The target was a GntR family transcriptional regulator: MPTTAQETQPGRPLREEVRDALRNRIFEGHYAPGTRLIERDLANEFNVSRLPVREALRMLRQEGLVTERATRGSVVAALSEKDVRDLFDVRESLEVLACRLAAERATPADLRRLAGLLDEASAALARGALREAQRANSEFHDTVGQIADNDFLRSALEPLQGRMHWLFRHATDLPELIQEHRELFEAIASGDPDRAAARSAQHISKYRSQFPATGTAPSQGTP

The starting binder was a nanobody, numbered sequentially along its chain: EVQLVESGGGLVQPGRSLTLSCAASGFLVMFNTMGWYRQAPGKQRELVAAILDEGTKYADSVKGRFTISRDNAKNSIYLQMNSLRPEDTALYYCALSLIHDIDLGEEDYDYWGQGTQVTVSS

Here is the predicted structure of the unmutated complex.
């Protein structure tokens, strides 16, 4: 996947181009939390010397996206239980809005695309292709966000999507989650924004249950 | 706050079995490298087993007798110890690393439990 040079801006310092490309890879889920970022390999991949890579990694460390280890070099920063809970809190609010807007704005082509992703997930699950099924489920969520057609919403969701995709790769109740997505799809297809929002909130609550309890309670238990 | 709490240690006769548990908080065991280490009196702490994703790793001295496993819903790991021998007597530690690599050294583990004593004697 060495195509990230196409995403850089001409005339910028090379370290900033590498830093932006690496940040996008982390946010898009190409690099999972805890993954080692090896300077030599990255330099080869970006077709640059090691110096701009080292500088980019230092900048990402200052941003909190990378940590430095004595014997292992740079490592993508891990997600704590609190980080997972915080990600779900923000995603819940934004996804409920996305589903409401998608119900208002979906075209017949949009609905066919969503249905296709659900069929793809089901077929992959039936073959035991768990990673493929998880990818299709994550793409369903991304596609709903696109249909919502709100640039501020998309900008707020974009840096969260890769980490959310990574979290969902380990979901253990995929048949139930796919069924939840079909019900959400039906709510969106109905054109009723309140129904879509309510179903989305229920769906997200179910998603949280895939992770230990410390991350699943706060949105329901407002004092 | 990150905590690792071991349980299940005790005194057992040679040839018997014991299951150790480690409950984690602060980080999810499903996303991190987890390990069991042990330290016998007067010896250095040594790796017993590690788990990351679907992969496992064992010390040669325990292969075929010990099995590491994970329960993501309980945010816990386990060590099933079969065919115990006196030389398995040690304080057993649960450890968690934020580095996603099964081939880690002891220094690469970030968090450690207090340990649970396993004593194998006649």
């Amino acid at each position: 996947m060495p195509t990230t040079a196409q995403e850089t801006q001409p005339g910028r310092p090379l370290r900033e181009e590498v830093r932006d490309a690496l940040r996008n890879r982390i946010f898009e889920g190409h690099y999972a939390p805890g993954t080692r970022l090896i300077e030599r390999d990255l330099a080869n991949e970006f077709n640059v010397s090691r110096l701009p890579v080292r500088e980019a990694l230092r900048m990402l460390r200052q941003e909190g996206l990378v940590t430095e280890r004595a014997t292992r070099g740079s490592v993508v920063a891990a997600l704590s239980e609190k980080d997972v809970r915080d990600l779900f809190d923000v995603r819940e609010s934004l996804e409920v809005l996305a589903c409401r807007l998608a119900a208002e704005r979906a075209t017949p082509a949009d609905l066919r695309r969503l249905a296709g992703l659900l069929d793809e997930a089901s077929a992959a699950l039936a073959r035991g292709a768990l990673r493929e099924a998880q990818r299709a489920n994550s793409e369903f969520h991304d596609t709903v966000g696109q249909i919502a057609d709100n640039d501020f919403l998309r900008s707020a969701l974009e840096p969260l999507q890769g980490r959310m995709h990574w979290l969902f790769r380990h979901a253990t109740d995929l048949p139930e989650l796919i069924q939840e997505h079909r019900e959400l799809f039906e709510a969106i297809a109905s054109g009723d924004p309140d129904r879509a929002a309510a179903r989305s909130a229920q769906h997200i609550s179910k998603y949280r249950s895939q992770f230990p309890a410390t991350g699943t309670a706060p949105s329901q238990g407002t004092p | 706050e990150v905590q690792l709490v071991e349980s299940g240690g005790g005194l057992v006769q040679p040839g018997r079995s014991l299951t150790l548990s480690c409950a984690a908080s602060g980080f999810l065991v499903m996303f991190n490298t987890m390990g069991w280490y042990r330290q016998a009196p007067g010896k250095q702490r040594e790796l017993v087993a590690a788990i990351l994703d679907e992969g496992t790793k064992y010390a040669d001295s325990v292969k075929g007798r010990f099995t590491i496993s994970r329960d993501n819903a309980k945010n816990s790991i386990y060590l099933q110890m079969n065919s115990l021998r006196p030389e398995d007597t040690a304080l057993y530690y649960c450890a968690l690393s934020l580095i996603h690599d099964i081939d880690l050294g002891e220094e690469d583990y970030d968090y450690w439990g207090q340990g649970t004593q396993v004593t194998v004697s006649s």

All structures and binding effects described here came from computation, not measurement.

The first mutant carried G26→P in the binder's CDR1 loop, where the glycine backbone made hydrogen bonds with target E81. This variant showed greatly reduced predicted binding, and the starting design remained the current lead. The mutant could not be placed on the target with confidence. Proline lacks an amide hydrogen and restricts backbone angles, so it probably disrupted the pairing with E81.

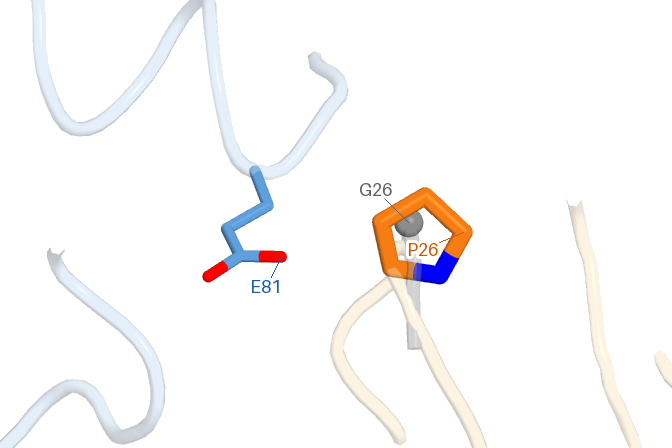
Binder edit G26→P beside target E81, with the old residue in gray, the new one in orange and the target in blue. Throughout, dashed lines are the polar contacts of just the one model drawn; some don't hold up in repeat predictions, and the text doesn't count them.

Next, M30→N replaced a CDR1 methionine that rested against target H170 and F211. The edit weakened predicted affinity and was dropped. Asparagine found no stable contact, although binder H100 gained a hydrogen bond to the backbone of target P33. In this design, that bond apparently did not make up for the lost packing.

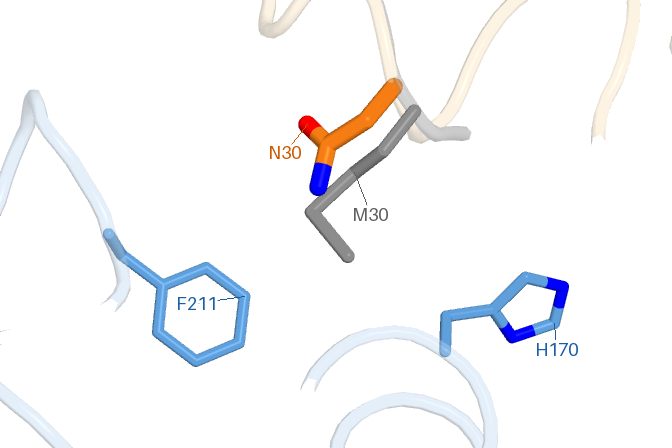
Binder edit M30→N with target H170 and F211.

F31→Y added a hydroxyl to a CDR1 ring lying against target W166, L167, H170 and F211. Against the current lead, computed binding was roughly a tie, and F31 stayed. Tyrosine hydrogen-bonded to the backbone of target L167, but both it and binder M30 lost contact with H170. The gain and losses may have cancelled.

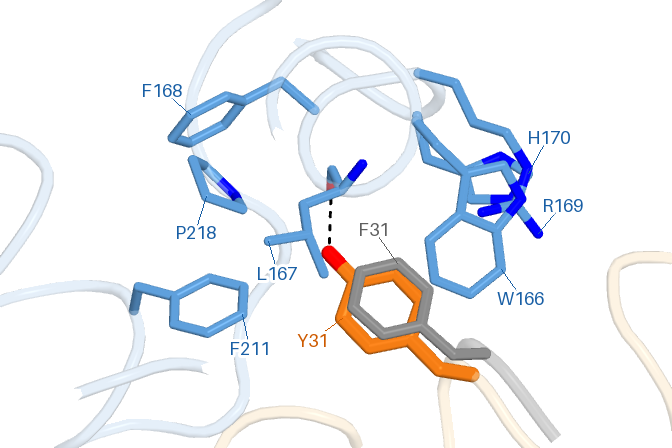
Binder edit F31→Y among target residues including W166, L167, H170 and F211.

L28→F enlarged a CDR1 side chain that touched target E81 and P212. With this edit applied, predicted binding was enhanced, and the mutant became the current lead. Phenylalanine kept both contacts and reached target V84 and F211, while binder H100 picked up target A32. The larger ring probably buried nonpolar surface that leucine had left uncovered.

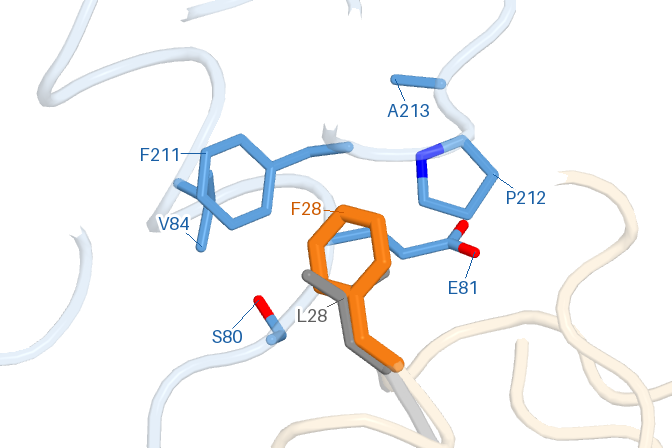
Binder edit L28→F near target E81, V84, F211 and P212.

F28→G removed that ring from its place against target E81, V84, F211 and P212. Placed in the current lead, it shifted modelled binding sharply for the worse, so F28 was retained. Glycine only grazed E81, and binder H100 lost target A32. Lost packing was the likely cause, perhaps compounded by a more flexible loop.

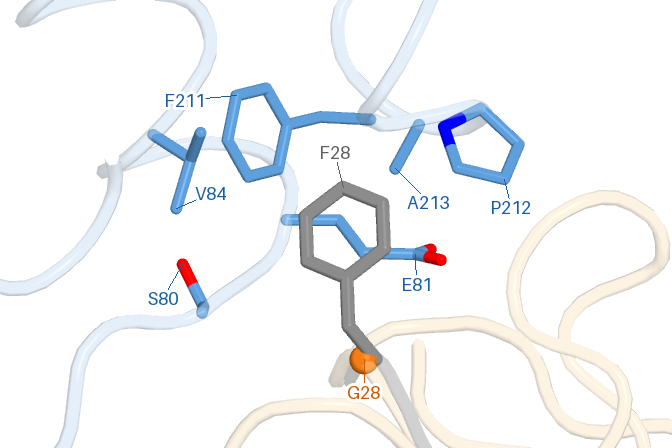
Binder edit F28→G near target E81, V84, F211 and P212.

The next mutant combined F28→Y, at the same patch, with M30→F, where methionine touched target H170 and F211. It showed essentially unchanged predicted binding, and neither edit was kept. Y28 packed against target E81, V84, F211 and T214 and hydrogen-bonded to the backbones of F211 and P212, while F30 kept methionine's partners. Binder S25 and G26 also reached target T214. New hydrogen bonds often just replace bonds to water, which may explain the level result.

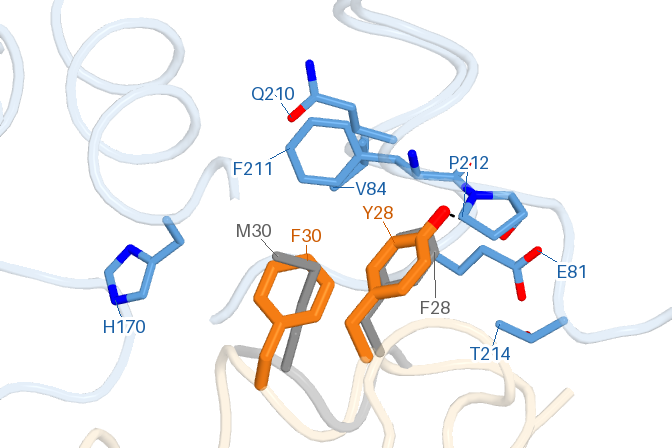
Binder edits F28→Y and M30→F with target E81, V84, H170, F211, P212 and T214.

M30→F was then made alone, again replacing the methionine beside target H170 and F211. It left predicted affinity about as it was, and M30 stayed. The ring touched target L167 and F211, and binder S25 met target T214. Extra bulk here seemed to offer little. Since the double mutant had also tied, F28→Y was probably close to neutral too.

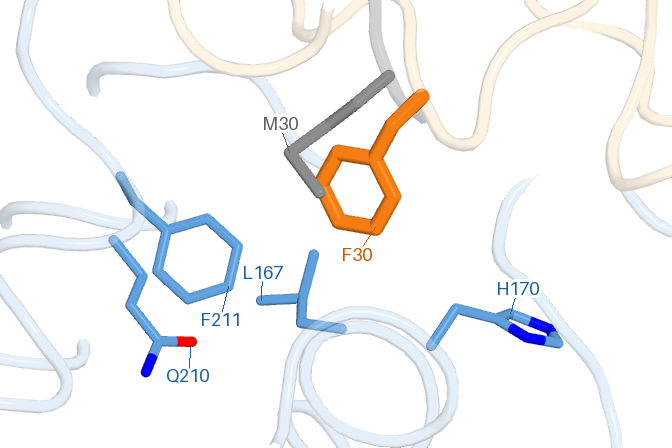
Binder edit M30→F with target L167, H170, Q210 and F211.

F28→W put a larger ring where phenylalanine contacted target E81, V84, F211 and P212. In computed binding, mutant and current lead came out about even, so the lead stood. Tryptophan lay against target E81, V84, F211 and T214 and hydrogen-bonded to the P212 backbone. Binder G26 traded one hydrogen bond to target E81 for one to T214, and binder H100 reached target W166. Phenylalanine apparently already covered the useful surface.

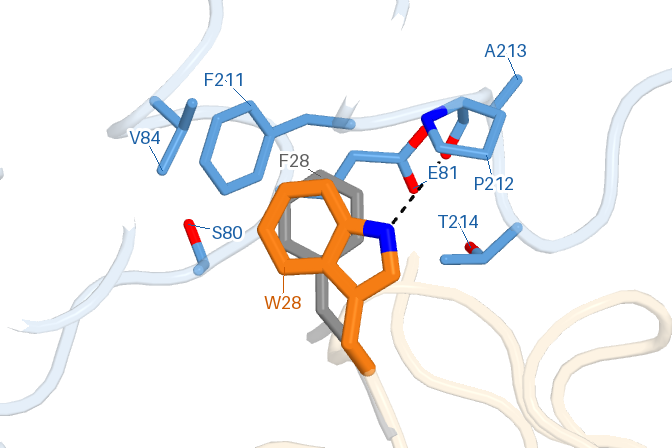
Binder edit F28→W with target E81, V84, F211, P212 and T214.

M30→N was tried again, now alongside F28, removing the methionine that touched target H170 and F211. With it applied, predicted binding was roughly maintained, and the lead was unchanged. Asparagine again had no lasting contact, yet the earlier penalty was gone. Perhaps binder F28, which also covered target F211, had made methionine dispensable. An edit's effect can depend on its neighbours.

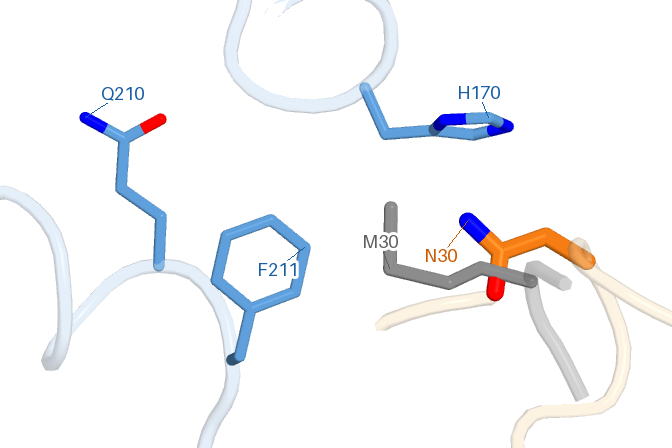
Binder edit M30→N with target H170, Q210 and F211.

Another mutant paired F28→H with I99→N in CDR3. The phenylalanine had contacted target E81, V84, F211 and P212, and the isoleucine had lain against target R36, R69 and R72. Together the edits moved predicted binding strongly in the unfavorable direction, and both were discarded. H28 kept most of the packing and hydrogen-bonded to the P212 backbone, whereas N99 held only R72. Binder A24 and N75 gained hydrogen bonds to target T214, and binder D101 a salt bridge to target R72. Both edits made a hydrophobic side chain polar, so either or both could have caused the loss.

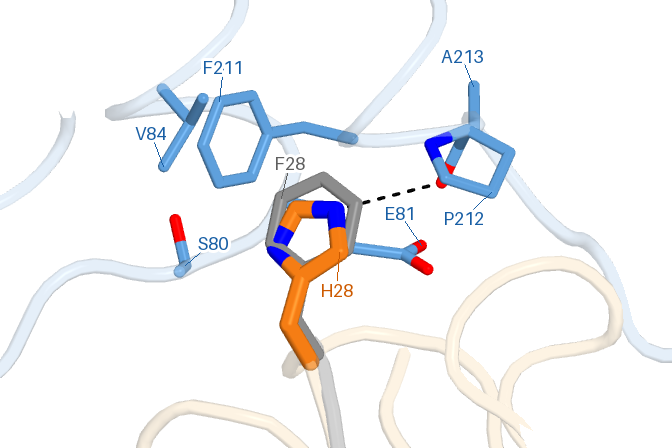
Binder edit F28→H near target E81, V84, F211 and P212.

G105→W added a bulky side chain at a CDR3 position that only brushed target R72. The variant showed about the same modelled binding and was set aside. Tryptophan likewise hardly reached R72, although binder N75 gained a hydrogen bond to target T214. The ring probably lay mostly outside the interface.

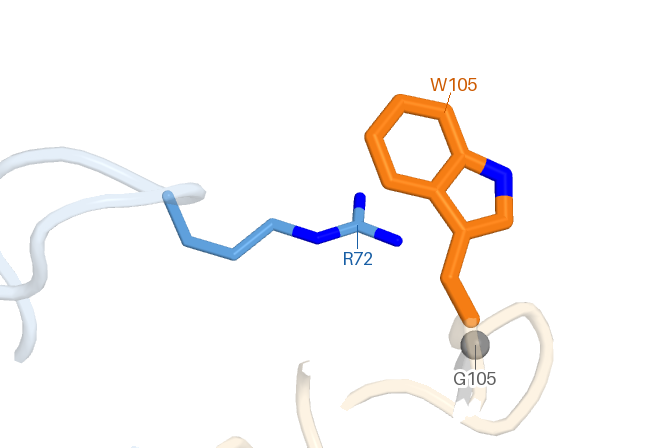
Binder edit G105→W beside target R72.

G105→T gave the same glycine, at the fringe of target R72, a small polar replacement. Expected affinity stayed much as it was, and G105 was retained. Threonine also made only glancing contact. Similar results from such different side chains suggested that this position contributed little.

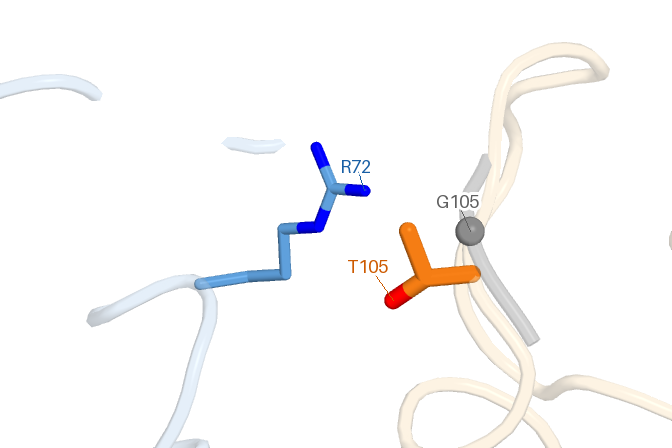
Binder edit G105→T beside target R72.

F27→Y and H100→R came together. In CDR1, F27 rested on target L79 and S80; in CDR3, H100 touched target A32 and G34 and shared a backbone hydrogen bond with G34. The predicted advantage went to the mutant, which became the current lead with both edits. Y27 kept the same partners, while R100 retained the G34 contacts, lost A32 and reached target W166. Binder I99 also gained target V75, and binder D101 formed a salt bridge with target R72. Arginine against tryptophan could provide a cation–π interaction, but neither edit was tested alone, so neither could be credited.

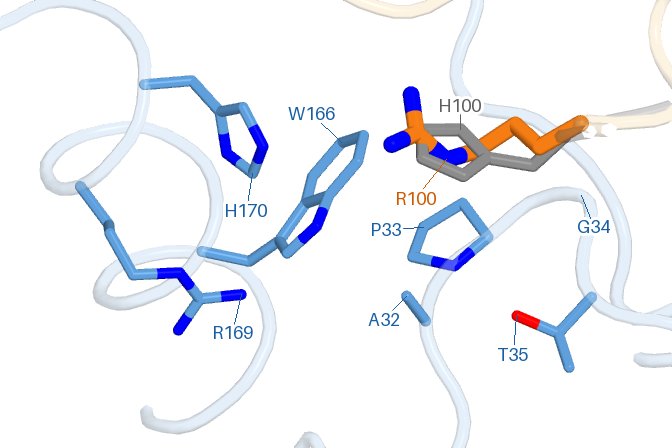
Binder edit H100→R among target residues including A32, G34 and W166.

E107→D shortened an acidic CDR3 side chain that skimmed target T71. With this edit, binding was predicted to hold about steady, and E107 stayed. Aspartate made no persistent contact, but there had probably been little to lose.

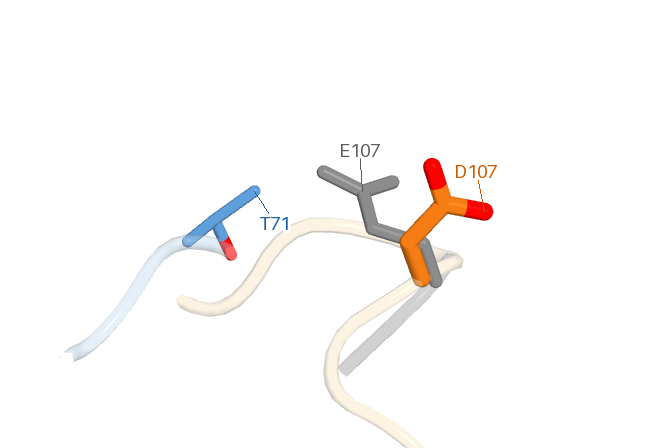
Binder edit E107→D beside target T71.

F31→L put a smaller, branched side chain where the ring met target W166, L167, H170 and F211. Placed in the current lead, it shifted computed binding favorably and was kept. Leucine retained all those partners, and D53 in the binder's CDR2 gained a hydrogen bond to target H170. Leucine may have fitted more comfortably than phenylalanine or tyrosine, leaving room for that bond.

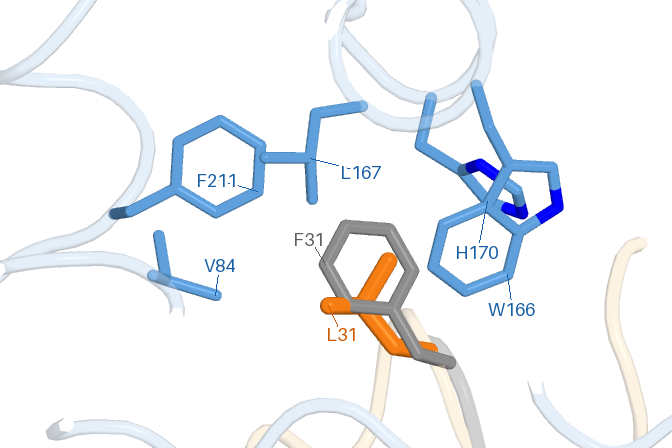
Binder edit F31→L with target V84, W166, L167, H170 and F211.

The best design overall carried F27→Y, L28→F, F31→L and H100→R, and was predicted to bind far better than the start: EVQLVESGGGLVQPGRSLTLSCAASGYFVMLNTMGWYRQAPGKQRELVAAILDEGTKYADSVKGRFTISRDNAKNSIYLQMNSLRPEDTALYYCALSLIRDIDLGEEDYDYWGQGTQVTVSS

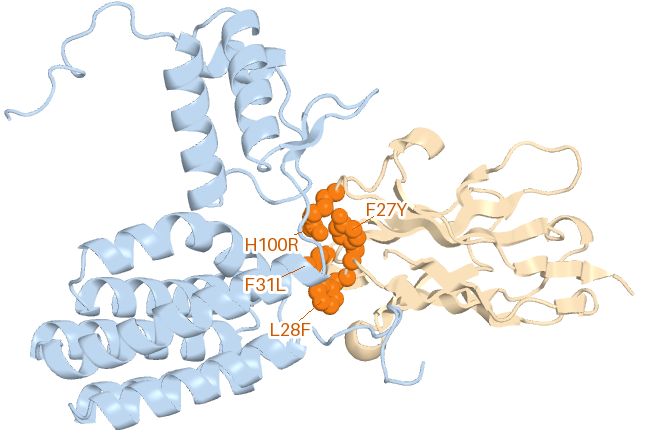
The final complex, with the target in pale blue, the binder in pale orange and side chains that differ from the start as orange spheres.

For this target, the predictions favored hydrophobic packing from CDR1. Binder position 28 did best with a large aromatic against target E81, V84, F211 and P212; phenylalanine sufficed, and tryptophan added nothing. At binder position 31, leucine suited target W166, L167, H170 and F211 better than either ring tried. Position 30 tolerated methionine, phenylalanine or asparagine once F28 was present, and either aromatic tried at 27 covered target L79 and S80.

In CDR3, the favored design placed R100, which arrived together with Y27, against target G34 and W166, and I99 along target R69, R72 and V75. Binder D101 and D108 paired with target R72, and binder D110 with target R69, although these aspartates were never varied. The edits at binder positions 105 and 107 made little difference. The predictions argued against proline at 26, where glycine's backbone engaged target E81, against stripping the side chain from 28, and against making 28 and 99 polar together.